Reshaping a nanobody against an IraD/Gp25-like domain-containing protein

The starting design is a 122-residue nanobody that rests its framework against a largely helical face of the target, an IraD/Gp25-like domain-containing protein. Every structure and binding effect described here is predicted by computation, and none is measured at the bench.

Target sequence: MVTIKDPIIEIEAGTALDSTAKEVYRNLQVLYNTVAGEQALDRDFGIDASILDHPQENAKVLLVAEYVRKTERYEPRASVARVEWTAGQSQDGTMTPKVVIELV

Starting design: QVQLVETGGGLVQPGGSLRLSCTASGFTLSNYIMYWVRQAPGKGLEWLSGIRGRSGRTSYARSVKGRFTISRDNAKNTLYLQMNSLQPDDTAVYFCVKGPEDDDDDIDEYYWGQGTQVTVSS

Structure prediction before any mutation:
């Protein structure tokens, strides 16, 4: 079984790290680490965990699409520039997404 | 029953253009987020573009922004990917993917087409 970890958020190089950037970063941390359906007042908020039921290669692609869609909906001051994937240090097949954000 | 059938792939020269079609059946395409995804030989899957259900709002991976255009024809229940300025590294199998319903908070299953081969080669 391959495990996909919670994402690392990186603001694209050259971006000023002012109060807006820090607020966007915090909001995205909450958004990306929430399972969709857990927020009673807004069940779309968060990331669709059913994506992880797919084979890893499919799940990775669907997660990219999910990060893009949820960012556009819930934090429009940010845009997903790309998602990079890193293997974990163990042999368990762990993958960590790095979501690279640009401020718009 | 949900079905997605991709067509329009083929051999094209570098710098050329190609339009892919994805005909949907078993659901109303304009209610759902739709994606284009590709897989190059020996590589993993790569998300390319999405179009939001009712709004029609589009998004693109940086690698294809400005060259590829996602669109749809709701009367034909068909999704399109217009690919311009094609280069050899665009060679891949291209898949149409049905995502969740755009204006419904429910979590839906994802469905994939069979794919259509695009080869960019002189």

Numbering runs sequentially along each chain, without an antibody scheme. The binder's framework residues Val37, Leu45, Trp47 and Trp112 cover target Glu57, Asn58, Val61, Val64, Ala65 and Val68, while its Arg62 forms salt bridges with target Glu12 and Glu102. Among the binding loops, CDR1 sets Ile33 against target Arg69 and Tyr35 against target Ala65. CDR3 sets Asp105 against target Arg43 and Tyr110 against target Ile51 and Leu62.

All swaps are in the binder. Each mutant is made from and compared with the incumbent, the best design so far, and its swaps are kept only if it takes over that role.

1. Problem: What comes of swapping valine 97 to leucine and aspartate 108 to methionine in CDR3? Val97 has no steady contact, and Asp108 grazes target Asp48 and Ser50. Solution: The mutant ranks about the same, so the incumbent stays. Leu97 only brushes target Leu62, and Met108 keeps the same faint contacts, which probably leaves the interface little changed.

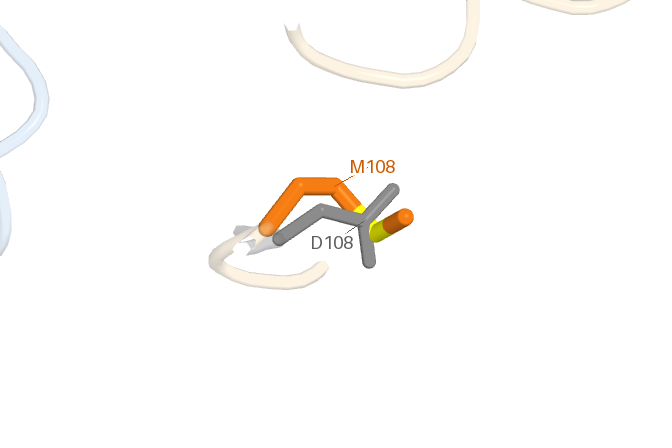
Aspartate 108 to methionine, with the old side chain gray and the new one orange; target residues, blue in close-ups, are too distant to appear. Here and below, any dashes link polar atoms that lie close in one sampled model; only those that persist from model to model count as bonds in the text.

2. Problem: How does the binder fare with aspartate 108 to lysine and tyrosine 110 to valine? Asp108 skims target Asp48 and Ser50, while Tyr110 lies against target Ile51 and Leu62. Solution: It ranks worse. No reliable binding arrangement emerges, and either the charge reversal or the missing ring could be responsible.

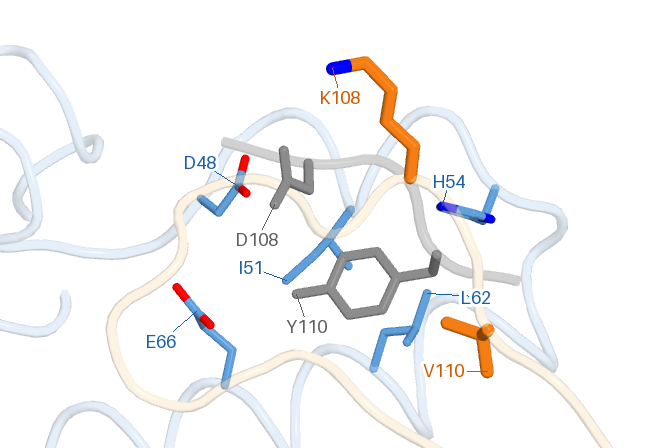
Tyrosine 110 to valine and aspartate 108 to lysine, with target Asp48, Ile51 and Leu62.

3. Problem: What does tyrosine 110 to methionine do alone, where the ring meets target Ile51 and Leu62? Solution: The swap is predicted to impair binding. The mutant cannot be placed with confidence, suggesting that a flexible nonpolar chain is a poor substitute for the broad ring.

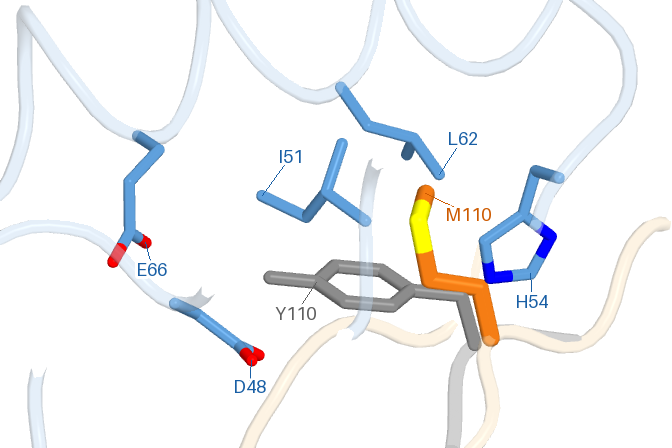
Tyrosine 110 to methionine, overlaid on the earlier pose, with target Ile51 and Leu62.

4. Problem: What follows from arginine 52 to lysine with tyrosine 110 to histidine? Arg52, in CDR2, lightly touches target Arg69, Glu72 and Arg73, and Tyr110 covers target Ile51 and Leu62. Solution: This is a predicted loss, with no dependable pose. Lysine keeps the positive charge and histidine offers a smaller, more polar ring, but their effects cannot be separated.

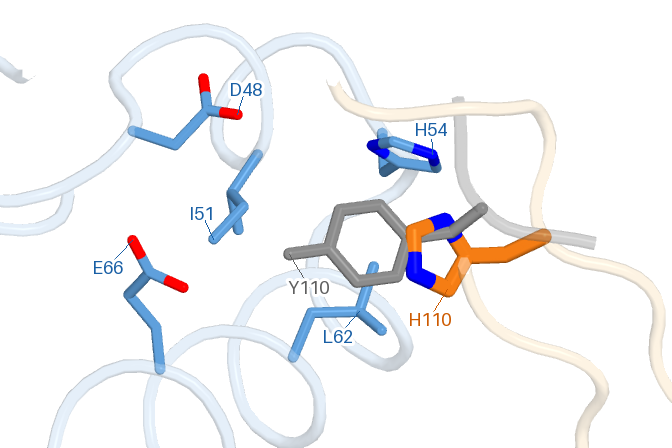
Tyrosine 110 to histidine, with target Ile51, His54 and Leu62.

5. Problem: Tyr35 rests on target Ala65, and Ile107 in CDR3 grazes target Ser50. What happens on swapping tyrosine 35 to leucine and isoleucine 107 to lysine? Solution: The mutant ranks worse, and its placement is uncertain. Lost aromatic surface or the added charge may be the cause.

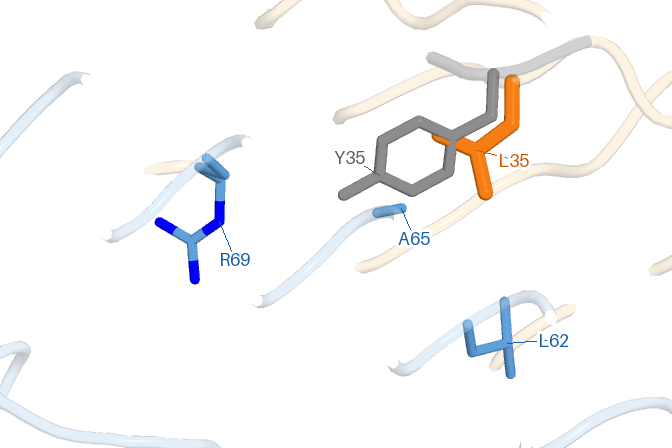
Tyrosine 35 to leucine, with target Leu62, Ala65 and Arg69.

6. Problem: What is the effect of arginine 52 to glutamate, where Arg52 just reaches target Arg69, Glu72 and Arg73? Solution: The mutant ranks far better and becomes the incumbent. Glu52 lies against target Arg69 and forms a salt bridge with it, probably turning repulsion into attraction. As the pose shifts, Tyr35 reaches target Leu62 and Tyr110 gains a hydrogen bond to target Asp48. Binder Arg62 gains one to target Ser79, loses its bridge to target Glu12 and moves clear of the like charge on target Arg82.

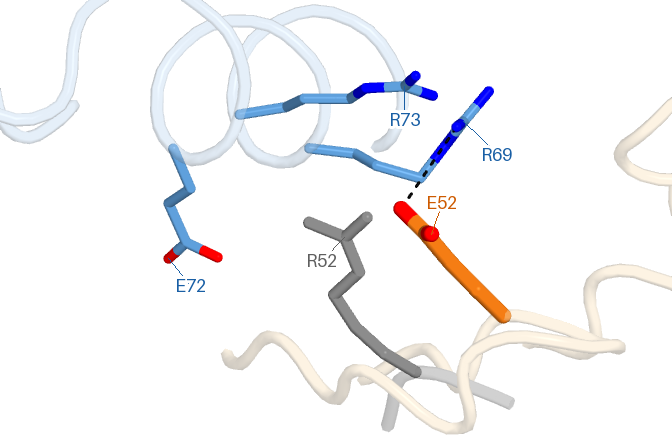
Arginine 52 to glutamate, with target Arg69, Glu72 and Arg73.

7. Problem: How does CDR1 take isoleucine 33 to tryptophan with tyrosine 35 to aspartate? Ile33 touches target Arg69, and Tyr35 covers target Leu62 and Ala65. Solution: The pair ranks worse. Trp33 still meets target Arg69, but Asp35 scarcely reaches target Ala65, and Glu52 loses its salt bridge. A carboxylate probably suits this nonpolar patch poorly, and tryptophan may crowd the arginine.

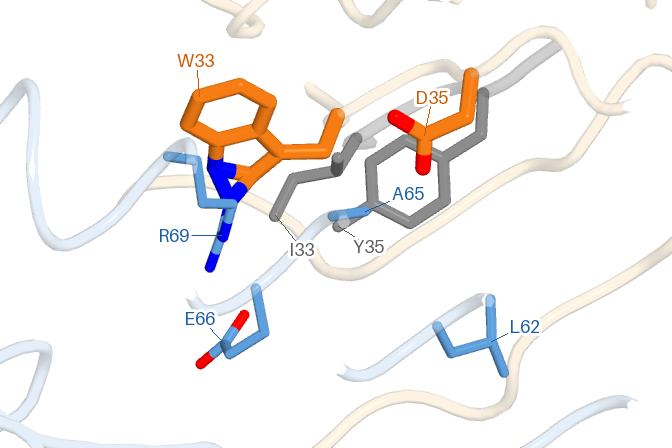
Tyrosine 35 to aspartate and isoleucine 33 to tryptophan, with target Leu62, Ala65 and Arg69.

8. Problem: Tyr110 now hydrogen-bonds to target Asp48 and touches target Ile51, His54 and Leu62. What does tyrosine 110 to valine do by itself? Solution: The result is a predicted loss. Val110 keeps only target His54, and Leu45 comes away from target Glu57 and Asn58. Valine has no hydroxyl and seems too short to cover this patch unaided.

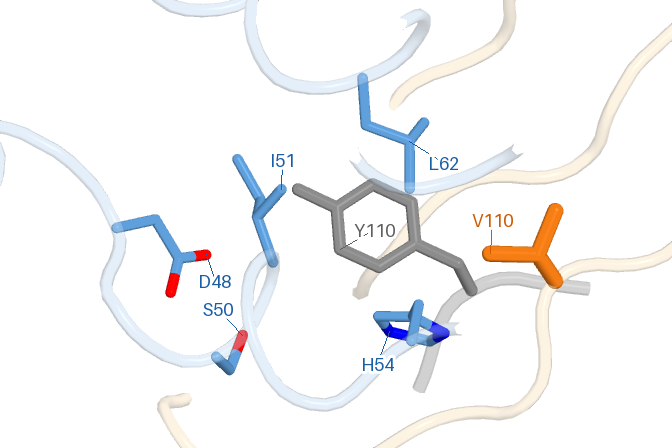
Tyrosine 110 to valine, with target Asp48, Ile51, His54 and Leu62.

9. Problem: What about proline 100 to asparagine with tyrosine 110 to lysine? Pro100, in CDR3, brushes target Asp48, the hydrogen-bond partner of Tyr110. Solution: Together they are predicted to impair binding. Asn100 only grazes target Asp48 and Ser50, Lys110 finds no steady partner, and the shifted pose brings Glu52 near the like charge of target Asp44. Lost ring contacts plausibly contribute.

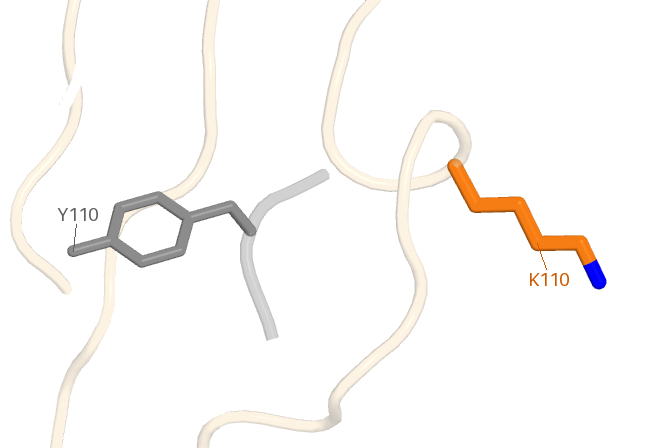
Tyrosine 110 to lysine, with the old binder overlaid on the new pose and no target residue near enough to draw.

10. Problem: Where do isoleucine 33 to serine and tyrosine 110 to methionine lead? Ile33 meets target Arg69, while Tyr110 spans target Asp48, Ile51, His54 and Leu62. Solution: This mutant ranks worse. The pose shifts, Ser33 holds no contact, and Met110 touches target His54, Asn58 and Leu62. Giving up the tyrosine's hold on target Asp48 and Ile51 may be part of the cost.

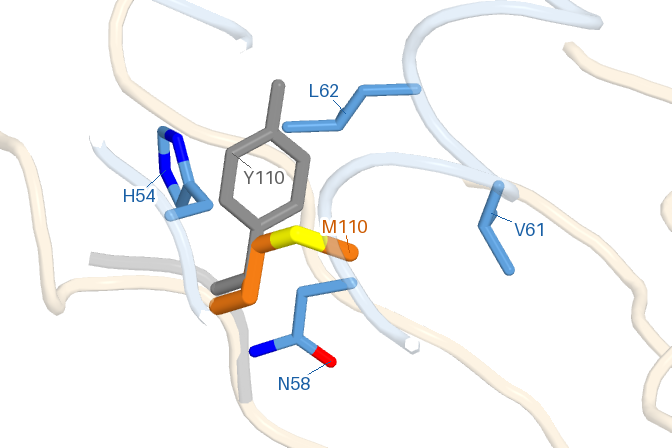
Tyrosine 110 to methionine, with the old binder overlaid on the new pose beside target His54, Asn58 and Leu62.

11. Problem: What results from tyrosine 35 to alanine with tyrosine 110 to aspartate? Both rings touch target Leu62, and Tyr110 also bonds to target Asp48. Solution: The predicted loss is large, and no trustworthy pose remains. The swaps remove much nonpolar surface, and Asp110 may repel target Asp48.

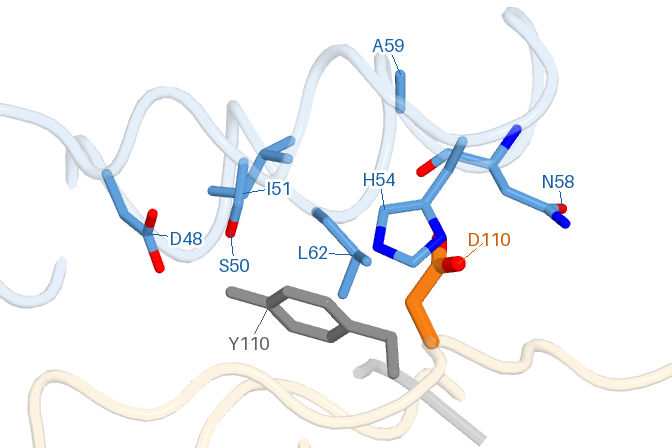
Tyrosine 110 to aspartate, with target Asp48, Ile51, His54 and Leu62.

12. Problem: At those same two rings around target Leu62, how do tyrosine 35 to serine and tyrosine 110 to aspartate fare? Solution: The mutant ranks far worse and cannot be placed reliably. Serine retains a hydroxyl, but that apparently cannot make up for two missing rings and an added charge.

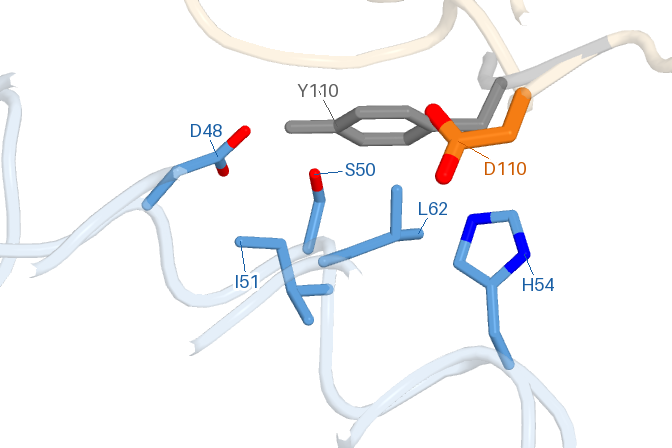
Tyrosine 110 to aspartate, overlaid on the earlier pose, with target Asp48, Ile51 and Leu62.

13. Problem: Ile33 leans on target Arg69, and Val97 skims target Leu62. What do isoleucine 33 to valine and valine 97 to leucine bring? Solution: They bring a large predicted loss. The binder adopts a different pose, with Val33 out of steady contact and Leu97 against target Val61 and Val64. Leucine may intrude where the framework normally sits, although mutant 1 tolerates it in another setting, so the cause is uncertain.

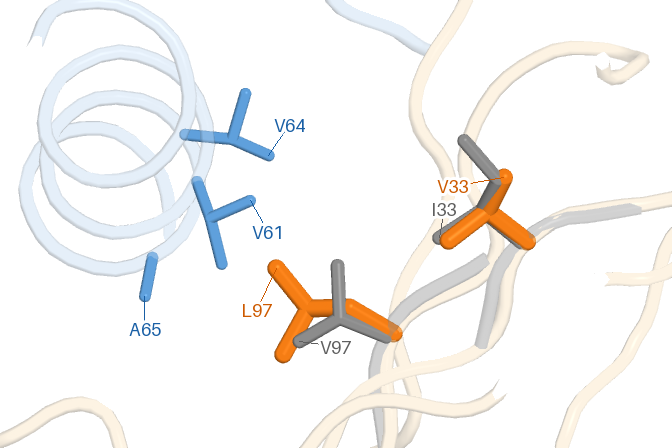
Valine 97 to leucine and isoleucine 33 to valine, with the old binder overlaid on the new pose beside target Val61, Val64 and Ala65.

14. Problem: How does CDR2 respond to glutamate 52 to aspartate with arginine 57 to tyrosine? Glu52 bridges to target Arg69, and Arg57 sits near the like charge of target Arg73. Solution: The mutant ranks far worse, with no convincing pose. Aspartate may be too short for the bridge, but the new tyrosine could also be responsible.

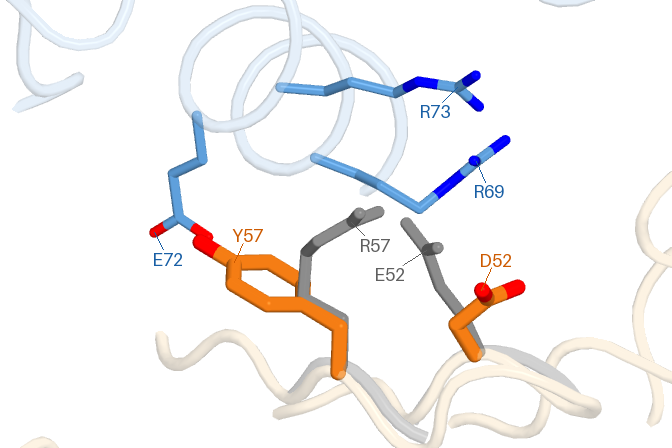
Glutamate 52 to aspartate and arginine 57 to tyrosine, overlaid on the earlier pose, with target Arg69, Glu72 and Arg73.

15. Problem: What happens with tyrosine 35 to tryptophan and aspartate 105 to tyrosine? Tyr35 covers target Leu62 and Ala65, while Asp105 now lacks a steady partner. Solution: The swaps are predicted to impair binding greatly. The placement is unresolved, so crowding by tryptophan is only a possibility, as is a disturbed CDR3.

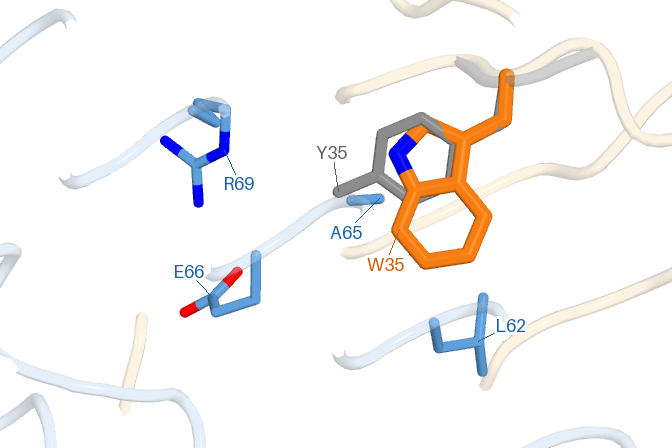
Tyrosine 35 to tryptophan, overlaid on the earlier pose, with target Leu62, Ala65 and Arg69.

16. Problem: Asp108 has no lasting target contact in the incumbent. What does aspartate 108 to asparagine do? Solution: It ranks far worse. The pose shifts, and Asn108 faintly touches target Ser50 and His54. These contacts do not explain the loss, especially as mutant 1 tolerates methionine here.

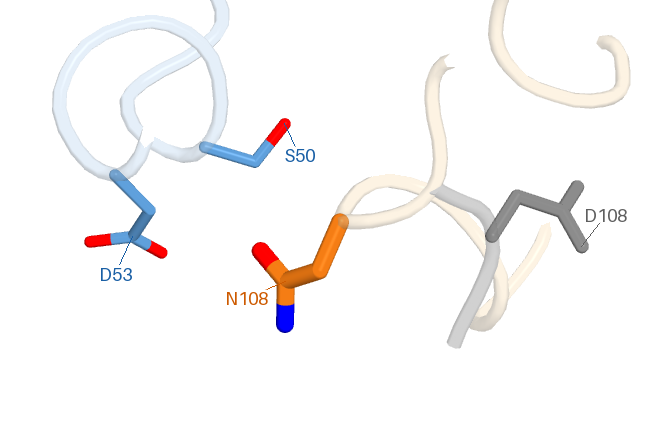
Aspartate 108 to asparagine, with the old binder overlaid on the new pose beside target Ser50 and Asp53.

17. Problem: What comes of glycine 99 to tyrosine with tyrosine 110 to valine? Gly99, in CDR3, has no steady contact, while Tyr110 engages target Asp48, Ile51, His54 and Leu62. Solution: A predicted gain makes this mutant the incumbent. Tyr99 takes over the hydrogen bond to target Asp48 and lies against target Ile51 and Leu62, while Val110 touches target His54 and Leu62. Because the valine swap alone ranks worse in mutant 8, the gain points to Tyr99, which apparently fills the same role from a new position.

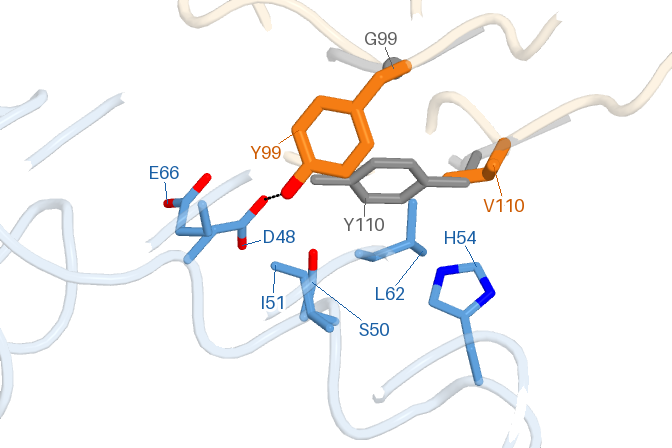
Tyrosine 110 to valine and glycine 99 to tyrosine, with target Asp48, Ile51, His54 and Leu62.

18. Problem: Ile33 now only grazes target Arg69, the salt-bridge partner of Glu52. What follows from isoleucine 33 to glutamate with glutamate 52 to valine? Solution: A large predicted loss follows. Glu33 forms its own bridge to target Arg69 and Val52 touches that residue too, while Trp112 loses target Val61. The contacts hardly account for so large a drop, though the position of the charge may matter.

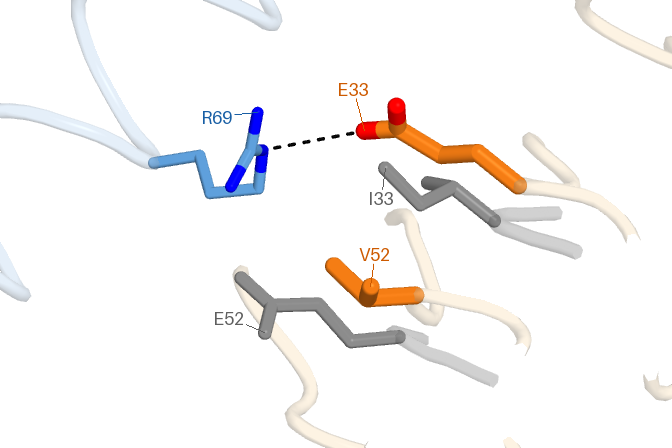
Isoleucine 33 to glutamate and glutamate 52 to valine, with target Arg69.

19. Problem: What is the effect of methionine 34 to serine, at a CDR1 position with no steady target contact? Solution: The ranking is essentially unchanged, and the incumbent stays. Ser34 also holds no contact, which probably explains the indifference. A new salt bridge between binder Asp103 and target Arg43 brings no clear benefit.

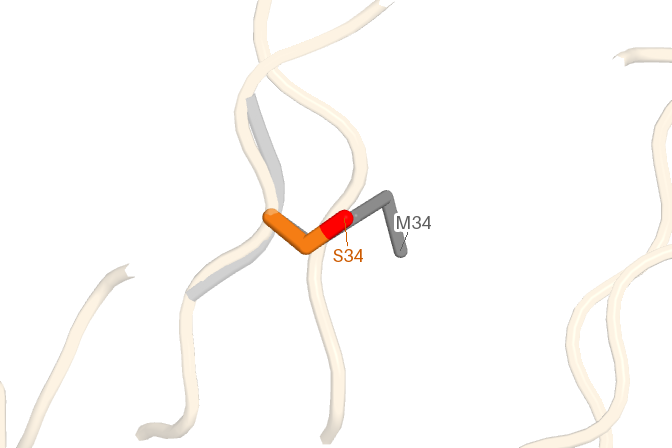
Methionine 34 to serine, with no target residue near enough to draw.

The best design overall is mutant 17, which carries arginine 52 to glutamate, glycine 99 to tyrosine and tyrosine 110 to valine. It ranks far better than the starting design, and its interface is predicted with moderate confidence.

Final design: QVQLVETGGGLVQPGGSLRLSCTASGFTLSNYIMYWVRQAPGKGLEWLSGIEGRSGRTSYARSVKGRFTISRDNAKNTLYLQMNSLQPDDTAVYFCVKYPEDDDDDIDEVYWGQGTQVTVSS

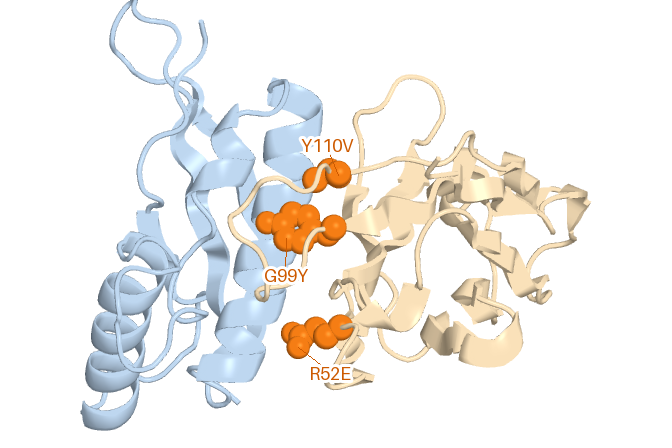
The final complex, with the target pale blue, the binder pale orange and the side chains that differ from the start as orange spheres.

What does this target want from a binder? The predictions favor nonpolar cover for target Val61, Leu62, Val64, Ala65 and Val68, supplied by binder Tyr35 and the unvaried framework residues Val37, Leu45, Trp47 and Trp112. Around that core, they favor glutamate at binder position 52 facing target Arg69, and a tyrosine that hydrogen-bonds to target Asp48 while covering target Ile51 and Leu62. That tyrosine ranks best at position 99, with valine at 110. Binder Arg62 adds a salt bridge to target Glu102.

The predictions argue against a positive charge at binder position 52, against removing Tyr110 without supplying its contacts from elsewhere, and against asparagine at 108. Replacing Tyr35 and shortening or relocating the acid at 52 also look unfavorable, although those swaps appear only alongside others.